Q: A lone histidine sits on a strand in the binding site of our target, an inhibitor I9 domain-containing protein from Chryseobacterium. The binder is an antibody Fv.

The target reads: MKTYIAVLKKDIDIENLEKELKKKNIKPAAHYTSIGVVKLESEKPVYQKDFEEYFISVEEDKNIKIE

The starting binder reads: VH: EVQLVESGGGLVQPGGSLRLSCAASGFTLSDYPMNWVRQAPGKGLEWVGEIILFRNIITTHYAESVKGRFTISRDDSKNSLYLQMNSLKTEDTAVYYCARLIDDTDPGGRFLSYIDPWGQGTTVTVSS VL: DIVMTQTPLSLSVTPGQPASISCKSSQSLRGIGGILLLNWVLQKPGQSPQRLIYEASKRASGVPDRFSGSGSGTDFTLKISRVEAEDVGVYYCMQLKGGITFGQGTKLEIK

Backbone model:
């Protein structure tokens, strides 16, 4: 299980994003709405190219802390 | 006690400049998205802009009505937020509030999103 | 920008009677996890705004249980079951999904 930080594009369809995340077994763990960032948990790599409609960038959070 | 105290308001002519300050106490200002909100006399609340620090990246956003004229900054050593207002217009006349956004997750993983606290406000009057 | 539309803009209520304020958003305010990114704030006469309701339906600390919020993705309601004199002021809905925007405000007066 790895944690990823994704930067959201403006005015995205949150419901469709959740559907697409679920299809790939990616769990949203936190949503920091003011900065447009979401934490994702996934067993498999998360690629920005699979979520181009939604994410500006996706980065693995290699300094994971228990929160 | 968590508090925000604005200062620096006053009378200024159109085209002038003014710098507002917001002193935070009871919390570390850099841990939260900070906002400026204004209220023209007899009118509703209008968001002015925000400043956010996330993973060492500072991001600012502004309302279209002030973009290019107003700049939000902060001084973490003074635990203070600033609003630099340039090229002031009569329509900028308002009470200016600073406000802290709580945008976080509780220990159970539930999302939290609200503004607390609001400052008491400082009055800016732009008039000939 | 997400536009917030409040109705009514003014409300005059006899003490002890209920009040209801509607807020509609131009886009869904549903965030990830199904959270509704809608707040209500109250500005009492001569005071700064204060937190009233967050996440559409959760009362802030110290807010009496006569205040309740409800809503769906675009349609939200603030209700006061029994209006008291201290409830006078202007009520604003506020969205936190895409920046911050406010409704026009609803002025509540005692009749």
């Amino acid at each position: 299980m790895k944690t990823y930080i994704a930067v959201l594009k403006k005015d995205i369809d949150i419901e469709n994003l959740e559907k697409e995340l679920k299809k790939k077994n990616i769990k949203p763990a936190a949503h920091y709405t003011s900065i447009g960032v979401v934490k994702l948990e996934s067993e498999k790599p998360v690629y920005q190219k699979d979520f181009e409609e939604y994410f500006i960038s996706v980065e693995e959070d290699k300094n994971i802390k228990i929160e | 006690e968590v508090q925000l105290v604005e200062s620096g308001g006053g009378l200024v002519q159109p085209g002038g400049s003014l710098r507002l300050s917001c002193a935070a106490s009871g919390f570390t200002l850099s841990d939260y998205p900070m906002n400026w909100v204004r209220q023209a006399p007899g009118k509703g609340l209008e968001w002015v802009g925000e400043i956010i620090l996330f993973r060492n990246i500072i991001t600012t956003h502004y309302a279209e009505s002030v973009k290019g004229r107003f700049t939000i900054s902060r001084d973490d050593s003074k635990n203070s937020l600033y609003l630099q207002m340039n090229s002031l217009k009569t329509e900028d006349t308002a009470v200016y509030y600073c406000a802290r956004l709580i945008d976080d997750t509780d220990p159970g993983g539930r999302f939290l999103s609200y503004i607390d606290p609001w400052g008491q406000g400082t009055t800016v009057t732009v008039s000939s | 920008d997400i536009v917030m539309t409040q109705t009514p803009l003014s409300l005059s209520v006899t003490p002890g009677q209920p009040a209801s304020i509607s807020c509609k958003s131009s886009q869904s305010l549903r965030g990830i996890g199904g959270i509704l990114l809608l707040n209500w704030v109250l500005q009492k006469p001569g005071q700064s705004p204060q937190r009233l309701i967050y996440e559409a339906s959760k009362r802030a600390s110290g807010v009496p249980d006569r205040f309740s919020g409800s809503g769906s993705g675009t349609d939200f309601t603030l209700k006061i079951s029994r209006v008291e004199a201290e409830d006078v002021g202007v009520y604003y809905c506020m969205q936190l999904k895409g920046g911050i925007t406010f409704g026009q405000g609803t002025k509540l007066e005692i009749k």

What are your answers based on?

A: Every structure and binding outcome here is computed, not measured. HC and LC mark the binder's heavy and light chains, residues without a prefix are the target's, and numbering runs sequentially along each chain. Each variant is compared with the incumbent, the best design so far.

Q: Does HC L101N strengthen or weaken the complex?

A: Neither, by prediction, so the starting design stays. Leucine and asparagine alike only graze S34 from CDR-H3.

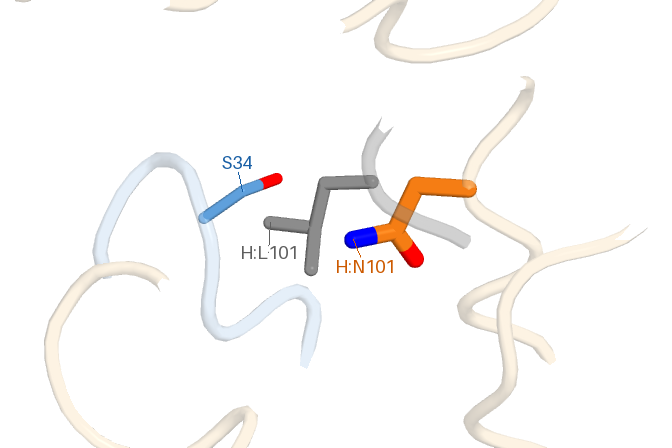
HC L101N beside S34, with the old side chain gray, the new one orange and the target blue. Only one of the repeated predictions is pictured each time, with dashes for its possible hydrogen bonds; some don't hold up in repeat predictions, and the text doesn't count them.

Q: Does HC I52Q + HC S113H do anything to binding at all?

A: Yes, it strengthens predicted binding and becomes the incumbent. In CDR-H2, glutamine replaces packing against S34 with a hydrogen bond and still leans on I35. In CDR-H3, histidine rests on T33, which serine only brushes, and bonds to the H31 backbone. This variant alone cannot divide the credit.

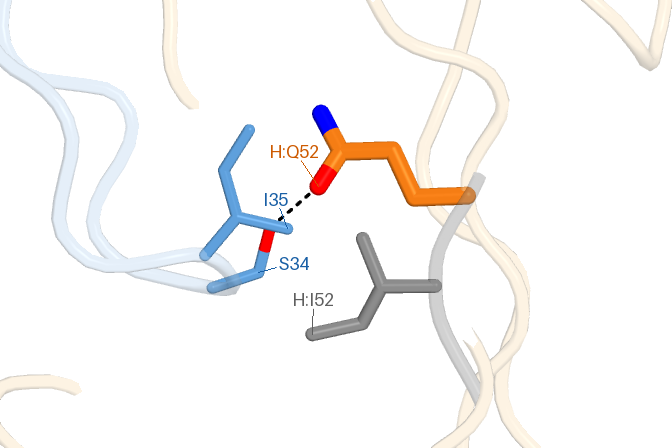
HC I52Q with S34 and I35.

Q: Does binding get worse or better with HC D103N + HC T105V?

A: Worse, the prediction says. The incumbent's aspartate lies against Y32, and its threonine hydrogen-bonds to the A29 backbone. Losing the charge or the hydroxyl could matter, but the variant has no reliable structure to show which.

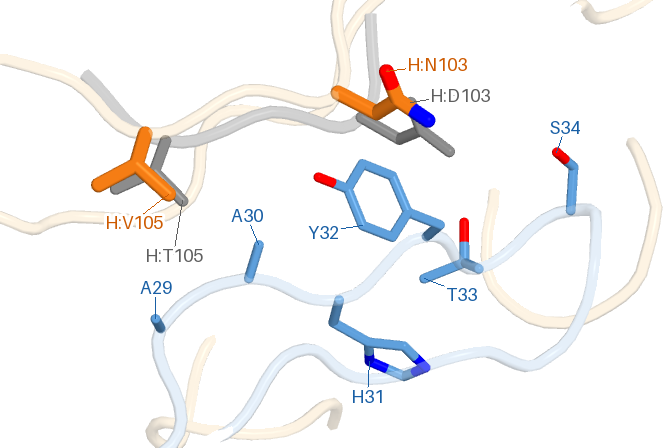
HC D103N + HC T105V along A29 to S34.

Q: How would binding shift with HC H113S?

A: It is expected to weaken. Serine gives up the H31 backbone bond and scarcely reaches T33, while LC R30 loses its salt bridge to E15. This suggests that the histidine contributes to the earlier gain.

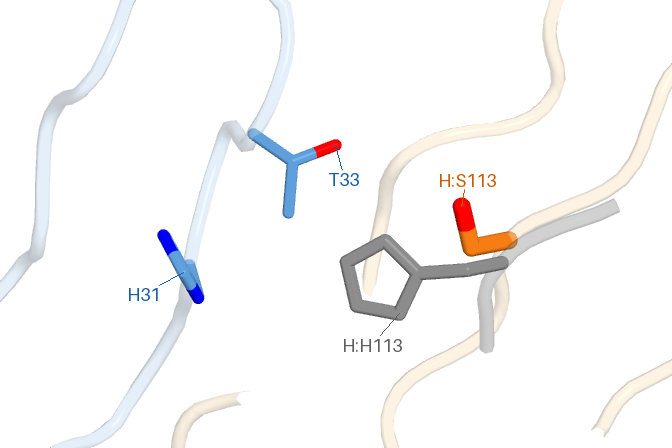
HC H113S with H31 and T33.

Q: True or false: LC I32Y + LC K97L binds less well than the incumbent.

A: True, as modelled. LC I32, in CDR-L1, nestles among I14, E18, P28, H31 and V38, whereas LC K97, in CDR-L3, skims I14 and T33. Tyrosine may be too bulky for that niche, though the variant's placement is uncertain.

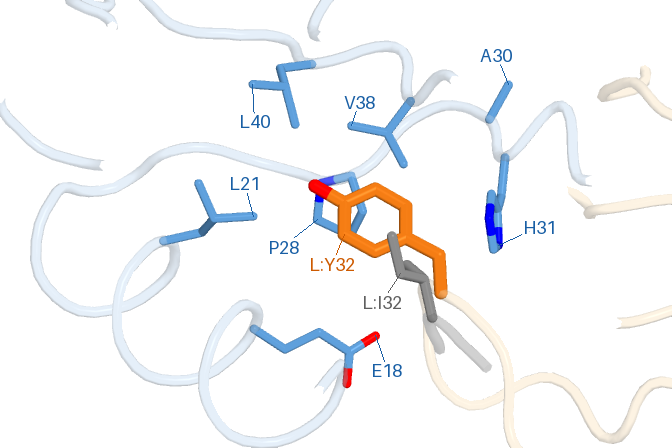
LC I32Y near E18, P28, H31 and V38.

Q: Is HC R55I + LC I32Y a help, a hindrance or neither?

A: A large predicted hindrance, with no dependable binding geometry. HC R55, in CDR-H2, lies against I5 and forms salt bridges with E59 and D61. Isoleucine cannot pair with those acids, which may compound any crowding from the tyrosine.

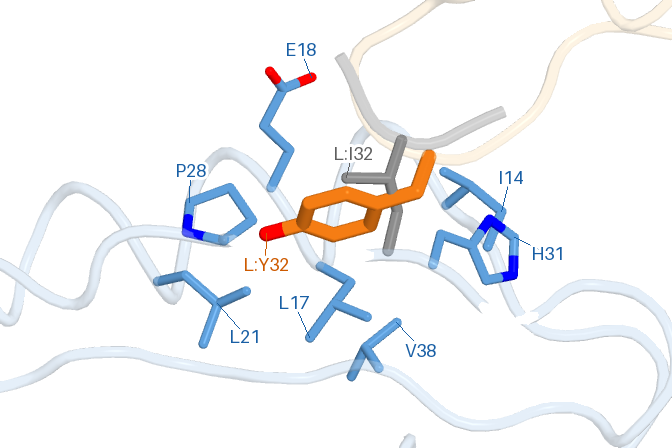
LC I32Y near I14, P28, H31 and V38.

Q: Does HC F111I + HC H113Q + LC G34I strengthen or weaken the complex?

A: It weakens the modelled complex. The changes remove the phenyl ring covering P28, A29 and A30 and the histidine against T33, and add bulk near E18. Without a trustworthy structure, the cause stays open.

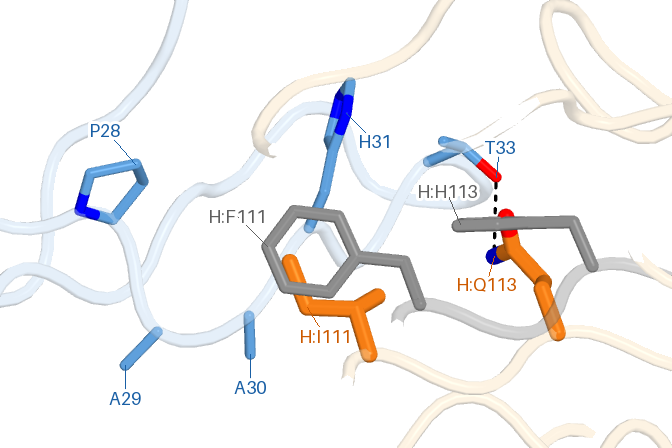
HC F111I + HC H113Q with P28 to H31 and T33.

Q: Does LC K97L alone do anything?

A: Yes, it improves computed binding and is carried forward. Leucine skims I14 and T33 as lysine does, and also H31, but such faint contacts hardly explain the gain. The result points to LC I32Y as the liability in their earlier pairing.

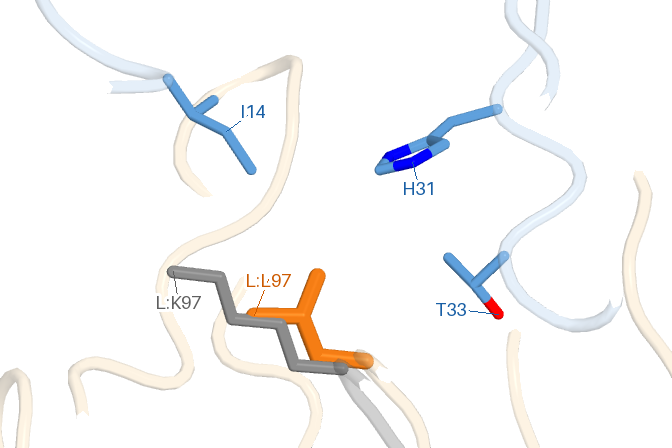
LC K97L with I14, H31 and T33.

Q: Is binding worse or better with HC L101R + LC G33E?

A: Better, by prediction, and both join the incumbent. Where leucine only grazes S34, the longer arginine presses against it and hydrogen-bonds to T33. LC E33 keeps glycine's backbone bond to E18. Elsewhere, HC P33 meets S34, while the bonds from HC E50 to S34 and HC H113 to H31 disappear. Arginine's reach is a plausible cause, but neither change is isolated.

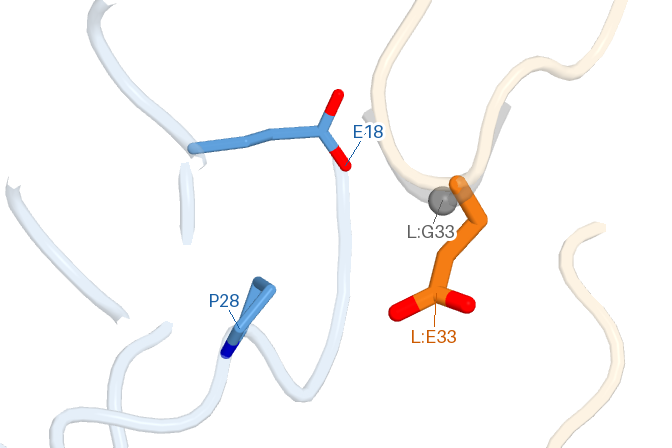
LC G33E with E18 and P28.

Q: How would binding shift if this incumbent took on HC H113S?

A: It is predicted to weaken sharply. Histidine has no H31 bond to lose here, so its value seems to lie in covering T33, which serine is too small to do.

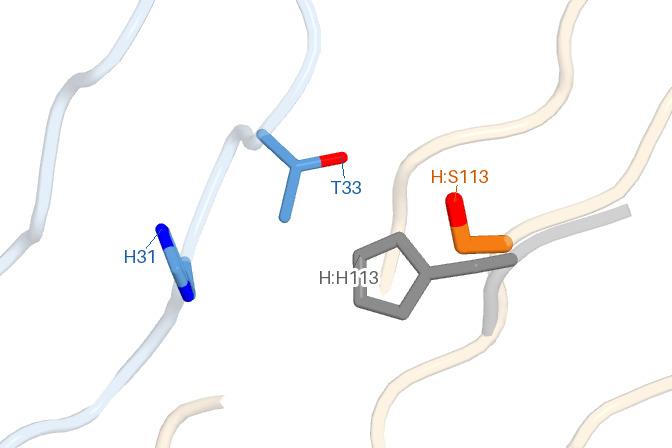
HC H113S beside H31 and T33.

Q: True or false: HC Q52S + HC T105W + HC H113T falls short of the incumbent.

A: True, and by far in the prediction. Tryptophan settles against A30, H31 and Y32, improving on threonine's glancing contact. But HC S52 loses the S34 bond, HC T113 leaves T33, and HC F111 comes off A29 and A30. The added packing apparently cannot compensate.

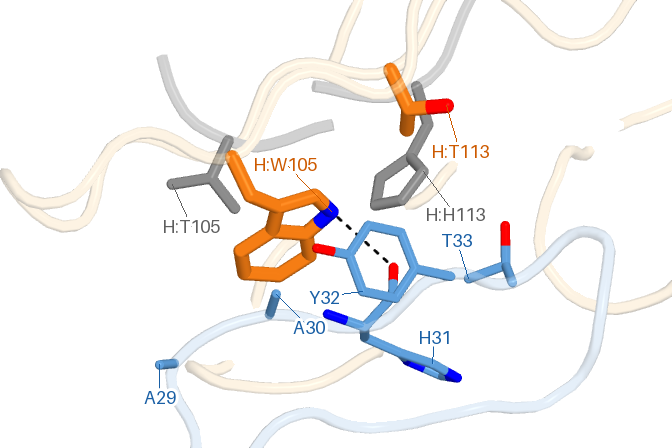
HC T105W + HC H113T along A29 to T33.

Q: What is your verdict on HC D103I?

A: A severe hindrance to predicted binding, with no convincing placement. Aspartate rests against Y32 and hydrogen-bonds to the backbone of T33 and S34 and to the S34 side chain. Isoleucine's side chain cannot make those bonds, so a polar anchor is probably lost.

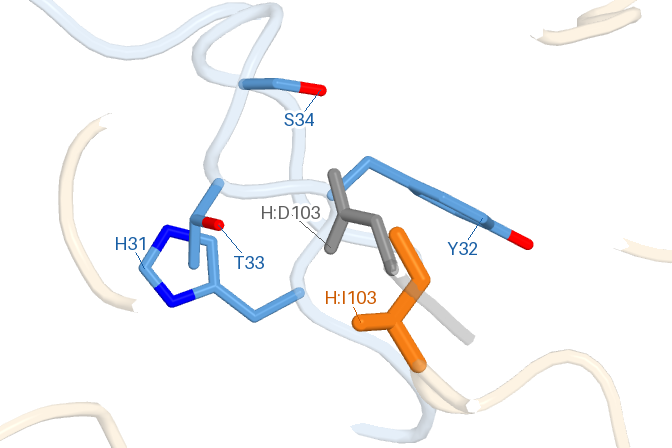
HC D103I with H31 to S34.

Q: Does HC Q52I + HC N56G + HC L112I strengthen or weaken the complex?

A: It strengthens the computed complex and becomes the incumbent. The restored isoleucine lies against S34 and I35, giving up glutamine's hydrogen bond, so that bond seems dispensable. LC I32 also trades I14 for V38. The other two positions make no lasting target contact before or after, and the source of the gain is unclear.

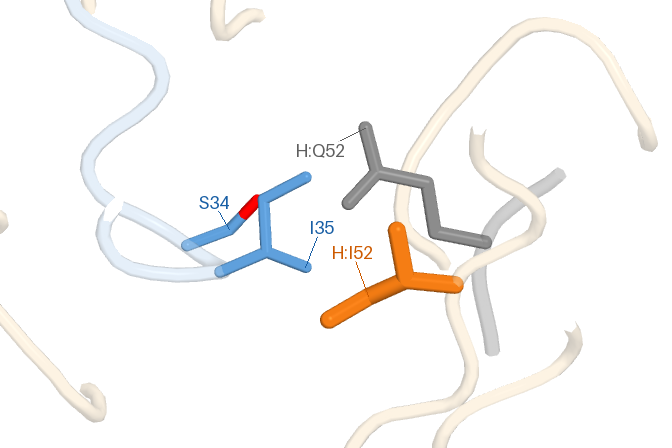
HC Q52I with S34 and I35.

Q: Does HC D103I + HC F111I + LC I32Y affect binding?

A: Yes, predicted binding drops steeply, and no reliable structure emerges. The aspartate bonding to T33 and S34 goes, as do the ring over A29 to H31 and the isoleucine against P28, H31 and V38. HC D103I is very costly alone and could suffice to explain this.

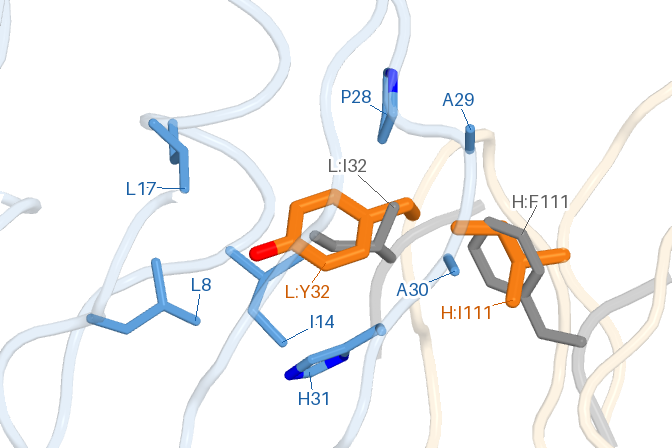
LC I32Y + HC F111I near I14 and P28 to H31.

Q: Does binding get worse or better with HC R55Y + HC R101K + HC F111Y?

A: Much worse, as modelled, despite new hydrogen bonds. HC Y55 bonds to K39 and D61, HC K101 to S34 as well as T33, and HC Y111 to the backbone from P28 to A30. However, arginine's salt bridge to D61 and phenylalanine's packing on H31 vanish. Polar groups must shed water to bond, so the exchange may be a poor one.

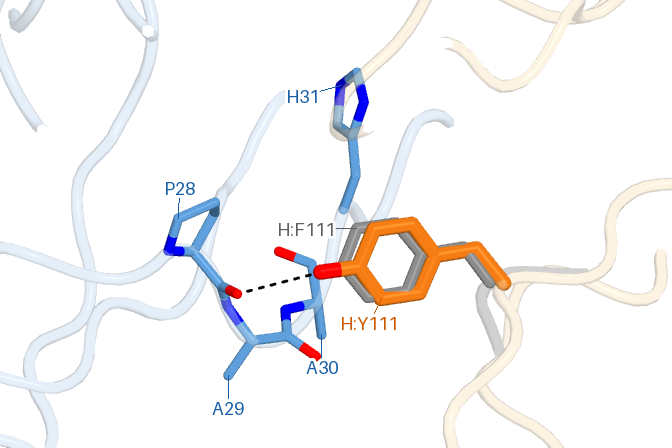
HC F111Y with P28 to H31.

Q: How would binding shift with HC R55Q + HC H113K?

A: It is expected to weaken greatly. Glutamine only brushes I5 and D61, losing arginine's packing and salt bridge. Lysine bonds to the H31 backbone but lacks histidine's contact with T33. Either loss could be responsible.

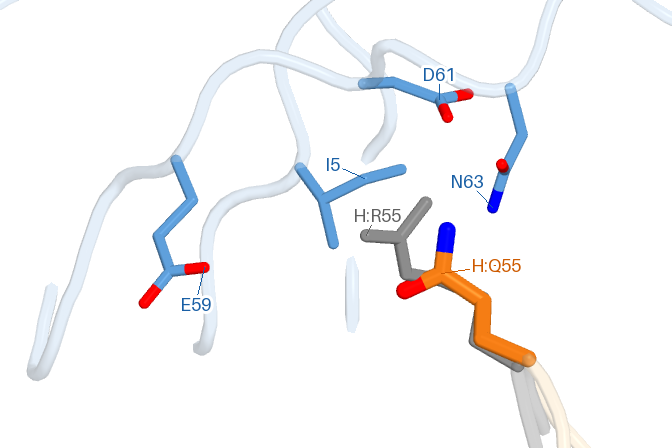
HC R55Q with I5, E59 and D61.

Q: Which design is best overall?

A: The one carrying HC N56G + HC L101R + HC L112I + HC S113H + LC G33E + LC K97L, with HC I52 restored. It is predicted to bind far better than the start, and its interface is modelled with confidence.

It reads: VH: EVQLVESGGGLVQPGGSLRLSCAASGFTLSDYPMNWVRQAPGKGLEWVGEIILFRGIITTHYAESVKGRFTISRDDSKNSLYLQMNSLKTEDTAVYYCARRIDDTDPGGRFIHYIDPWGQGTTVTVSS VL: DIVMTQTPLSLSVTPGQPASISCKSSQSLRGIEGILLLNWVLQKPGQSPQRLIYEASKRASGVPDRFSGSGSGTDFTLKISRVEAEDVGVYYCMQLLGGITFGQGTKLEIK

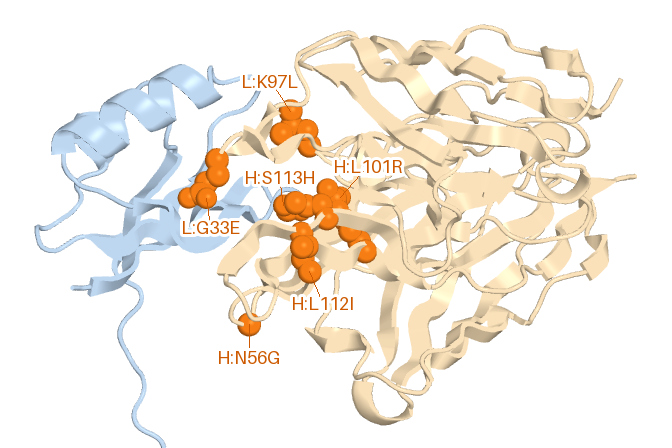
The final complex, with the target pale blue, the binder pale orange and side chains that differ from the start as orange spheres.

Q: What does this target want from a binder?

A: The predictions favor a close grip on the T33 to I35 loop. The clearest needs are aspartate at HC 103 for hydrogen bonds and histidine at HC 113 for packing. Long, polar HC R101 and hydrophobic HC I52 accompany them, as does the untested HC F54.

Around that center, on evidence from combined changes, they favor arginine at HC 55 facing D61, phenylalanine at HC 111 over A29 to H31, and an aliphatic residue at LC 32 against P28 and V38. Leucine is preferred to lysine at LC 97.

They disfavor stripping the carboxylate from HC 103, shrinking HC 113, neutralizing HC 55, putting tyrosine at LC 32, and trading established packing or charge pairs for extra hydrogen bonds.